The surface covered by this nanobody was a largely hydrophobic helix face, edged with charged side chains and flanked by proline-bearing loops and the N-terminal strand. It belongs to a DUF6968 family protein from Brevibacterium aurantiacum, and the sequence used may be just one domain.

Target sequence: MFTHIFYSHFHGASVRVSMDRPQQQHDGDYYCTVNIQCAKAEVDTSMNAYGVDPFQAIEAAVTIARAQMKHMDPELIVS

Starting nanobody: QVQLQESGGGLVQAGGSLRLSCAASGTSLSRSMSGWYRQAPGKEREFVATIWNDGSTNYADSVKGRFTISRDNAKNTVYLQMNSLKPEDTAVYYCAVLDLYRGVNTYWGQGTQVTVSS

The two are predicted to dock like this:
């Protein structure tokens, strides 16, 4: 599991972003689960990103994670 | 900046073995997902193998049991041991790295040619 923690000035609290290792589905495609947690903001959300291979699934997951980081702190610069 | 240098490609007879190496700089493979793709002439790029930052691995069905991915964190190098090579394994092999701390971009090596003769 990959984990990143940052401080959200918007919520005044630490936010935990996590991604699990890519896992294969029965159809051969891969998924990666992204989780966003901030106890003070009462956020605990999980989402799956998908791809035809593990790299594609992870690229999608990182894209989702960065969008969620921006949601948790709109002043955060993510590229 | 991230740089990836593949080596170990070459010409080999069917049934033979090769070991590919990808030395990384500007990123830590211990914090990354690393892997290998290949592309044969006239075909789309094909996933071969990955190793997650915790050491767990995934393989394409076409290479399971014949290829082994591994990583040496001290040397910041990822390897692909290719055994029981077949002519259909002929391709340019690319090292791929996604540094989980640096963002969405996958970094690619320049490729190393593997040619398997019958």
């Amino acid at each position: 599991m990959f984990t990143h923690i940052f401080y959200s000035h918007f919520h005044g609290a630490s936010v935990r972003v996590s991604m699990d290792r890519p896992q294969q589905q029965h159809d051969g495609d891969y998924y990666c689960t992204v989780n966003i947690q901030c106890a003070k903001a009462e956020v605990d959300t999980s989402m799956n990103a998908y791809g035809v291979d593990p790299f594609q699934a992870i690229e999608a997951a990182v894209t989702i994670a960065r969008a969620q980081m921006k949601h948790m702190d709109p002043e955060l610069i993510v590229s | 900046q991230v740089q990836l240098q593949e080596s170990g490609g070459g010409l080999v007879q069917a049934g033979g073995s090769l070991r590919l190496s990808c030395a990384a700089s500007g990123t830590s493979l211990s914090r990354s997902m690393s892997g290998w793709y290949r592309q044969a002439p006239g075909k789309e790029r094909e996933f071969v193998a990955t190793i997650w930052n915790d050491g767990s691995t995934n393989y394409a069905d076409s290479v399971k049991g014949r290829f082994t991915i591994s990583r040496d964190n001290a040397k910041n190098t990822v390897y692909l041991q290719m055994n029981s090579l077949k002519p259909e394994d002929t391709a340019v092999y690319y090292c791929a790295v996604l540094d989980l701390y640096r963002g969405v971009n996958t970094y690619w090596g320049q490729g190393t040619q593997v040619t398997v003769s019958s």

All structures and binding effects described here were predicted by a model, and none was observed in an experiment. Residues are numbered sequentially along each chain, not by an antibody scheme.

At the start, the nanobody gathered M33, Y37, T50, A96, L98 and T106 around target F55, while its W52 lay against the target's D20–P22 loop. Each step mutated the nanobody and was compared with the parent sequence, the best design up to that point.

The first step was T106K in CDR3, where threonine had touched target F55 and hydrogen-bonded to E59. The mutation was computed to be favorable and was kept. Lysine stayed against F55 and formed a salt bridge with E59, and binder F47 picked up target Y30. A long aliphatic stem ending in a positive charge probably suited a spot where an aromatic ring adjoins a carboxylate.

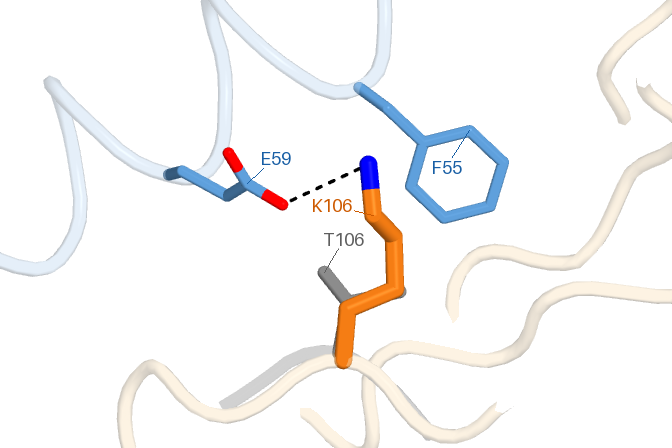
T106K beside target F55 and E59, with the old side chain gray, the new one orange and target residues blue. Dashes in these pictures mark polar contacts in a single prediction; the discussion ignores those that don't recur across predictions.

G35A/S56N changed a CDR1 glycine that grazed target F55 and a CDR2 serine that grazed R21. The pair scored far below the parent sequence, and the complex could not be modelled reliably. Even an added methyl may have crowded F55, although the effects of the two mutations could not be separated.

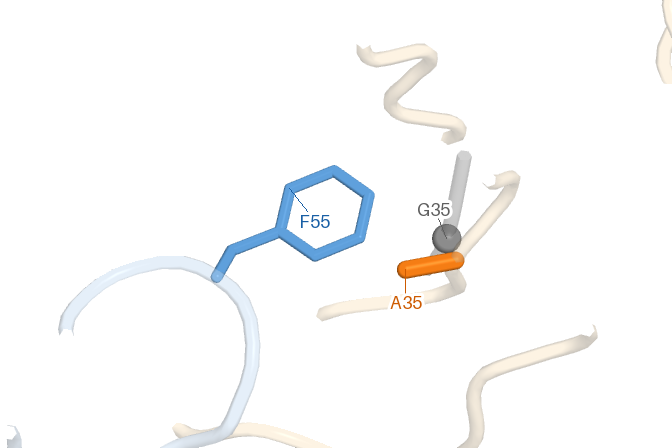
G35A near target F55.

W52L/V104P replaced the CDR2 tryptophan lying across target F2, D20, R21, P22 and I58, along with a CDR3 valine touching V62. This was computed to be strongly unfavorable, leaving the binder's placement uncertain. Leucine offers much less surface than tryptophan and proline restricts the backbone, so either could have been responsible.

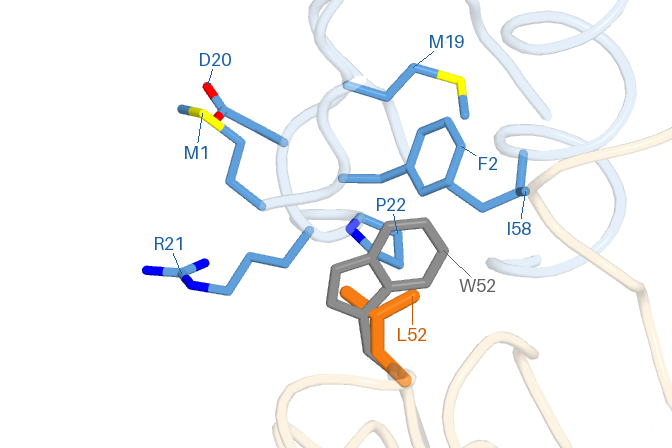
W52L, overlaid on the parent's pose, among target F2, D20, R21, P22 and I58.

N58F altered a CDR2 asparagine that hydrogen-bonded to the backbone of target P22 and touched Y30 and P54. It scored far below the parent sequence. The ring reached P22 and P54 but gave up the hydrogen bond and Y30, while binder M33 lost target P22 and binder F47 lost Y30. In these surroundings, the new packing apparently did not repay those losses.

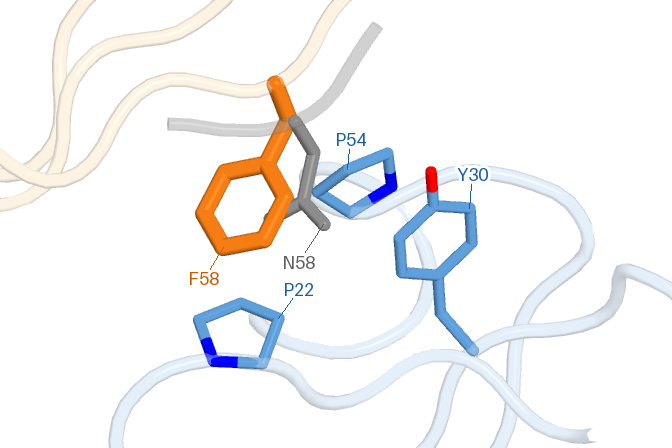
N58F with target P22, Y30 and P54.

N58W put tryptophan in place of the same asparagine, with its hydrogen bond to target P22 and its contacts with Y30 and P54. The computed effect was highly unfavorable, and no dependable binding mode emerged. A bulky ring again seemed a poor exchange for the small amide in this parent sequence.

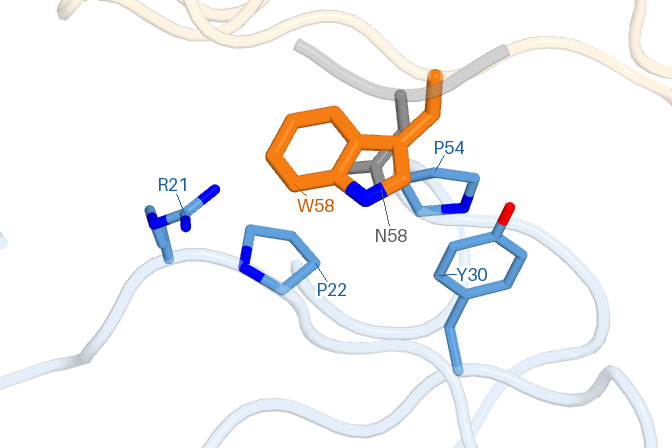
N58W with target R21, P22, Y30 and P54.

M33F/N58F combined a change at that asparagine with one at the CDR1 methionine, which had touched target P22, P54, F55 and I58. The combination scored above the parent sequence and replaced it. F33 kept target I58 and otherwise faced new partners, F2, M19 and V62, while F58 covered R21, P22 and P54. Binder F47, W52 and N53 gained target F55, M19 and F2 respectively, though binder Y37 stopped packing against D53, F47 left Y30 and Y101 left F2.

Since N58F alone had scored so poorly, M33F made the difference in this pairing, but it was never tried by itself. F33 plausibly filled a hydrophobic patch and left the target's prolines free for F58.

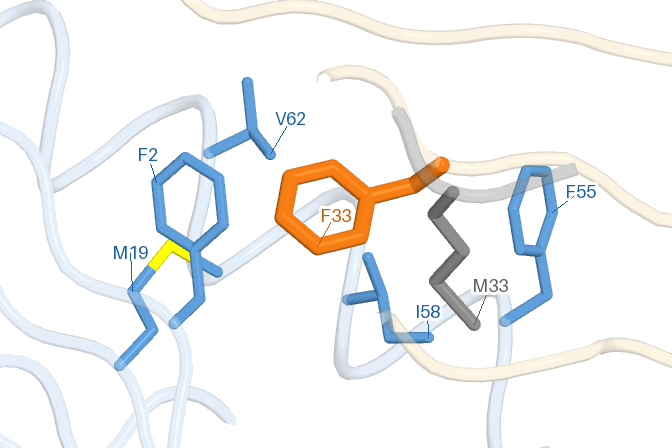
M33F, with the old binder overlaid on the new pose, among target F2, M19, F55, I58 and V62.

D99R reversed the charge of a CDR3 aspartate that only brushed target V62 and R66. It was computed to be very unfavorable, and the model could not settle on a complex. Such light contacts explained little, though repulsion from R66 or a change in loop shape was possible.

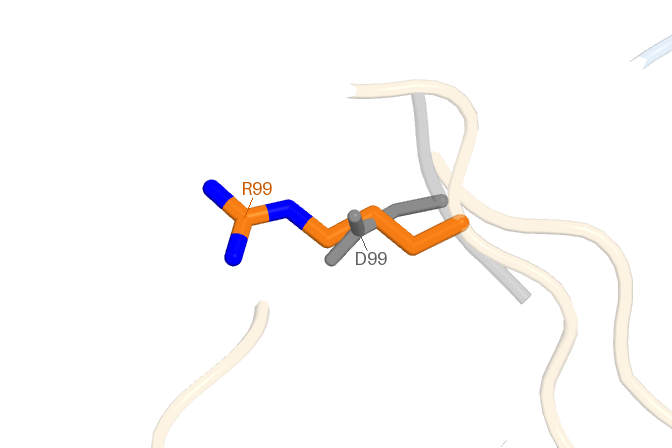
D99R overlaid on the parent's pose, with no target residue near enough to draw.

In T50N/R102N, the CDR2 threonine had rested against target F55, and the CDR3 arginine had hydrogen-bonded through its backbone to R66. The variant fell far below the parent sequence, with no trustworthy placement. A more polar group beside F55 was a plausible liability, but T50N was not tested separately.

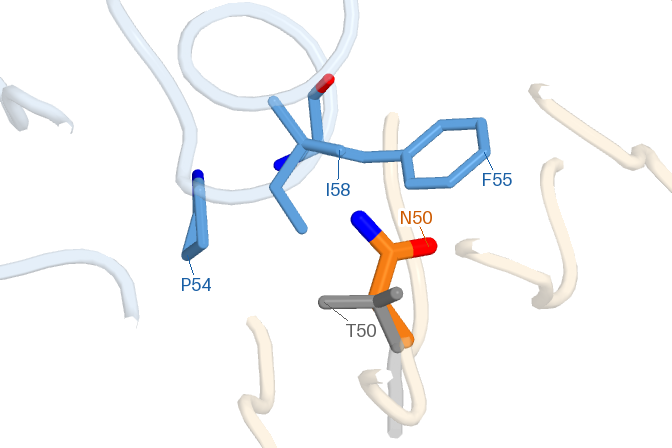
T50N, overlaid on the parent's pose, near target P54, F55 and I58.

D99N/Y101V changed two CDR3 residues, the aspartate skimming target V62 and R66 and a tyrosine that hydrogen-bonded to H4 and lay against H4, M69 and L76. The pair was computed to be strongly unfavorable, and its docking was unresolved. Valine has neither tyrosine's reach nor its hydroxyl, but removing the aspartate's charge may also have mattered.

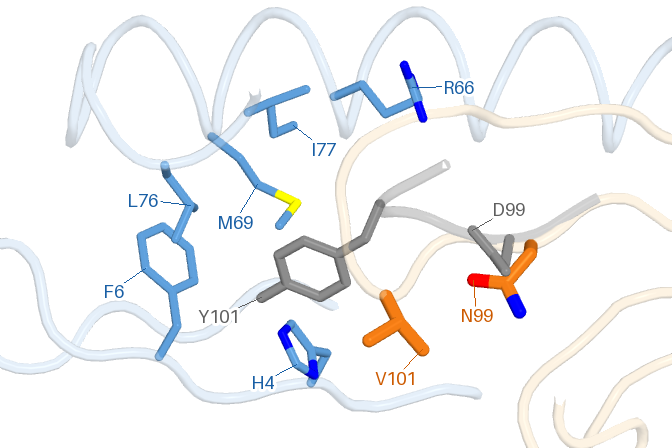
Y101V and D99N, overlaid on the parent's pose, near target H4, R66, M69 and L76.

F33N exchanged the CDR1 ring that sat among target F2, M19, I58 and V62 for a small amide. It scored far below the parent sequence and yielded no reliable complex. Those partners are all nonpolar, so asparagine probably left a gap and found nothing to satisfy its polar groups.

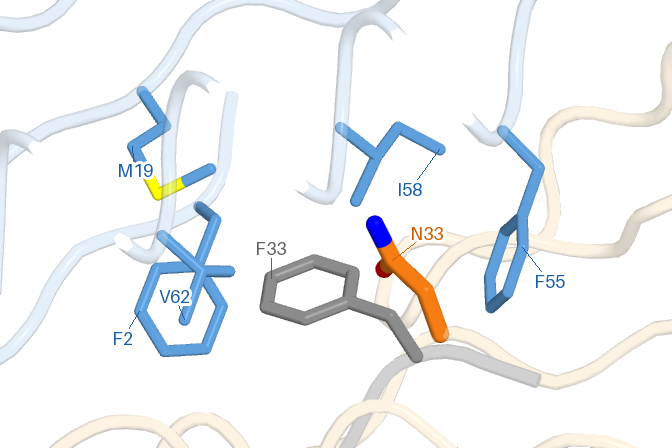
F33N, overlaid on the parent's pose, among target F2, M19, F55, I58 and V62.

G35R/R102K revisited the glycine at the edge of target F55 and the arginine whose backbone bonded to R66. The computed result was very unfavorable, with the binder's position left in doubt. R102K was the conservative change, so crowding by arginine at 35 seemed the likelier cause. That would fit the G35A variant too, though neither isolated the position.

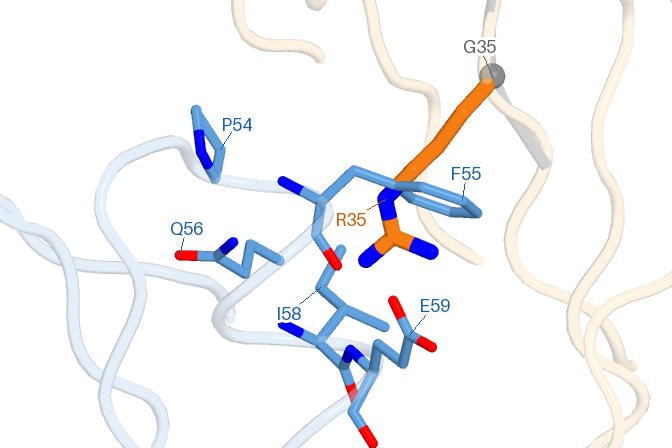
G35R, overlaid on the parent's pose, near target P54, F55, Q56, I58 and E59.

R102G removed the side chain of that CDR3 arginine, whose link to target R66 ran through the main chain. This scored above the parent sequence and was carried forward. Glycine preserved the bond and binder V104 added a backbone hydrogen bond to R66, while binder F58 lost target R21. Glycine's flexibility may have let the loop close around R66. Losing a positive charge could also have helped, though the earlier R102N, paired with T50N, offered no clean test of that.

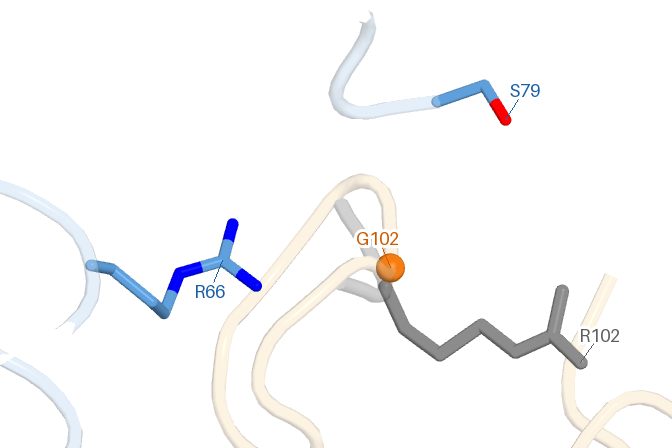
R102G near target R66 and S79.

V104D placed an acid at the CDR3 valine whose backbone now bonded to target R66. The computed effect was about neutral, and the parent sequence stayed. Aspartate kept the backbone bond without forming a salt bridge, suggesting that the main chain did the work here.

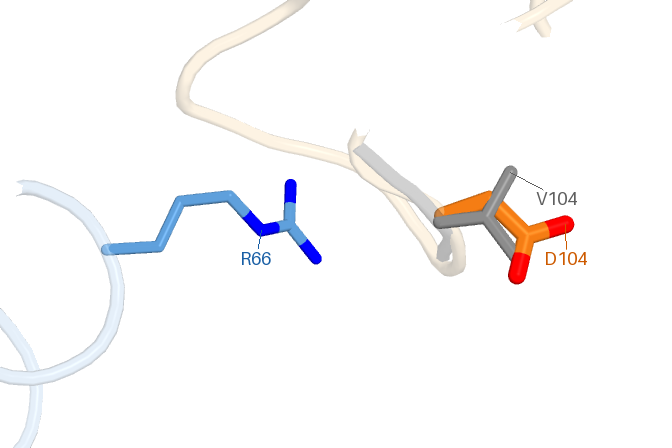
V104D beside target R66.

N53V changed a CDR2 asparagine resting against target F2. It scored roughly level with the parent sequence and was not adopted. Valine also touched F2. Binder F58 regained target R21 and K106 regained F55, but Y37 lost its hydrogen bond to target D53, and T50 and L98 slipped off F55. These shifts may have cancelled out.

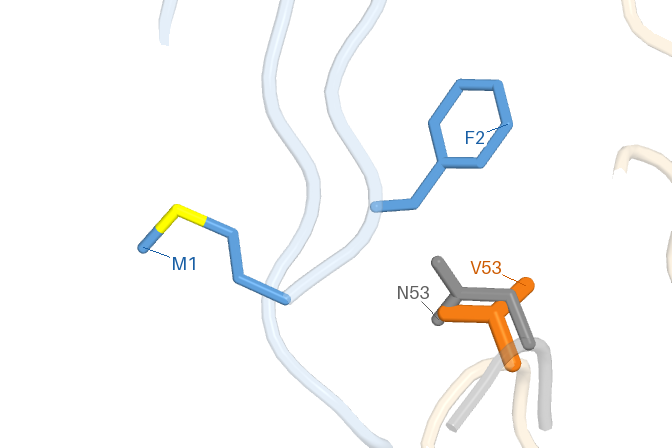
N53V beside target M1 and F2.

W52R replaced the CDR2 tryptophan spanning target F2, M19, D20, R21, P22 and I58. The mutation was computed to be strongly unfavorable. The nanobody adopted a different pose, in which arginine only skimmed target T45, M47, Q68 and P74. The broad indole had probably anchored the original orientation, consistent with the earlier variant containing W52L.

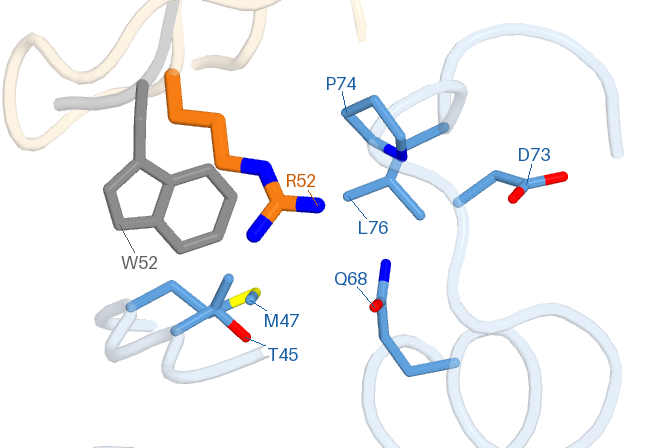
W52R, with the old binder overlaid on the variant's pose, near target T45, M47, Q68 and P74.

F58D/V104D put acids at the CDR2 ring covering target P22 and P54 and at the valine backbone-bonded to R66. Together they scored far below the parent sequence. D58 held only P54, and D104 retained just a faint touch on R66. Because V104D alone had been neutral, F58D was the likely cause, setting a short charged group against nonpolar proline rings.

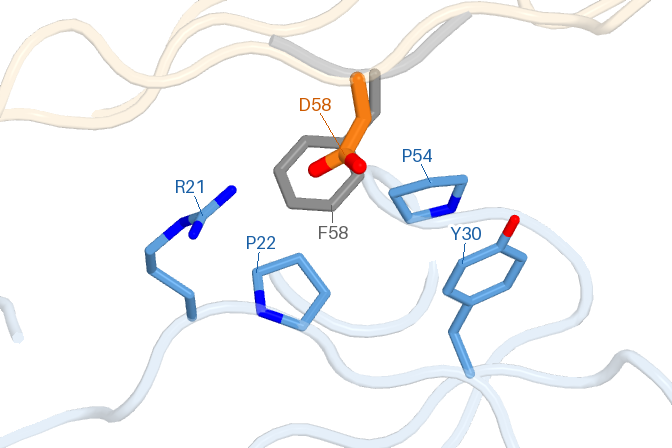
F58D with target R21, P22, Y30 and P54.

F33P/S34R changed adjacent CDR1 residues, the phenylalanine among target F2, M19, I58 and V62 and a serine in marginal contact with F55. The pair was computed to be highly unfavorable and could not be placed with any certainty. Loss of the ring would fit the F33N result, though backbone strain from proline or the bulk of arginine could have contributed.

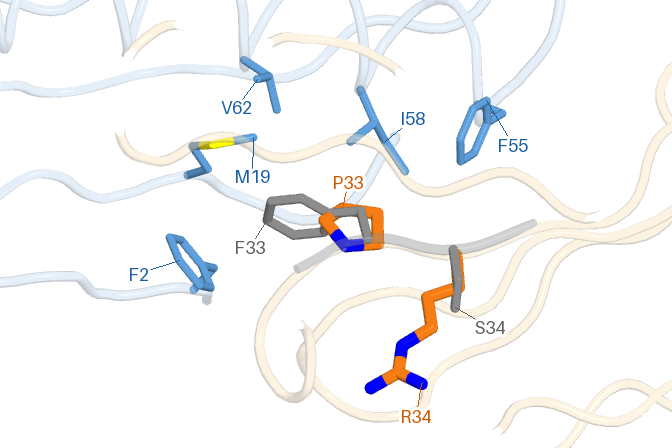
F33P and S34R, overlaid on the parent's pose, near target F2, M19, F55, I58 and V62.

S34N/Y107V mutated that serine on the fringe of target F55 and a CDR3 tyrosine with no lasting target contact. It scored below the parent sequence. N34 still only grazed F55, and V107 made no steady contact either. Binder T50 and L98 lost F55, binder N105 moved its hydrogen bond from target T63 to R66, and binder Y37 and F58 gained packing with D53 and R21 respectively. The cost was presumably indirect and could not be assigned to either mutation.

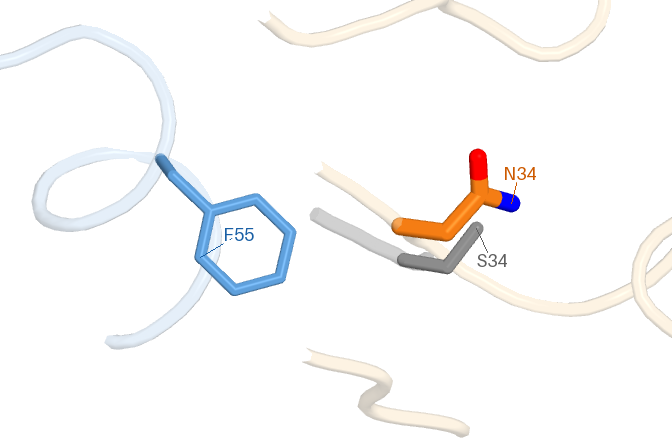
S34N near target F55.

The best design overall carried M33F/N58F/R102G/T106K. It scored far above the starting nanobody, and its interface was predicted with confidence.

Final nanobody: QVQLQESGGGLVQAGGSLRLSCAASGTSLSRSFSGWYRQAPGKEREFVATIWNDGSTFYADSVKGRFTISRDNAKNTVYLQMNSLKPEDTAVYYCAVLDLYGGVNKYWGQGTQVTVSS

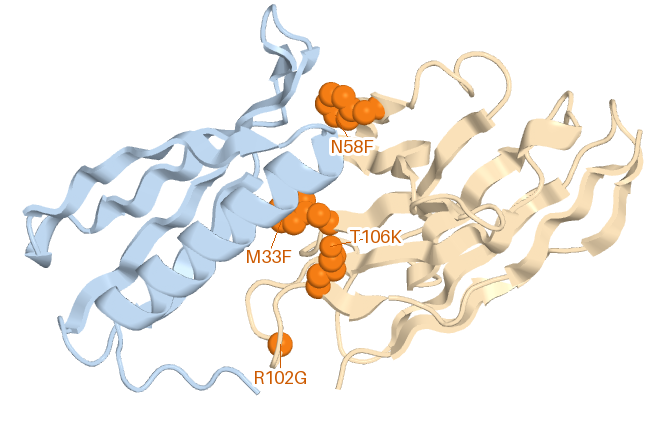
The whole final complex, with the target pale blue, the binder pale orange and side chains that differ from the start as orange spheres.

For this target, the predictions favored a hydrophobic center built on binder aromatics: F33 against target F2, M19, I58 and V62, W52 across the M19–P22 stretch, and F58 over P22 and P54, the last only when F33 was present. Target F55 was enclosed by binder Y37, F47, T50, A96 and L98, with Y37 also hydrogen-bonding to target D53.

At the rim, they favored lysine at binder 106 to pair with target E59 and glycine at 102, in a CDR3 that held target R66 through the backbones of residues 99, 100, 102 and 104. Binder Y101 supplied a ring for target H4, M69 and L76 and a hydrogen bond to H4, though it was never tested alone. Binder positions 53 and 104 each tolerated the one substitution tried there in isolation.

The predictions argued against small polar or charged replacements for the aromatics at binder 33, 52 and 58, against arginine at 99, and against a large ring at 58 while 33 was methionine. On evidence from paired mutations only, they also discouraged added bulk at 34 and 35 or more polarity at 50, all close to target F55.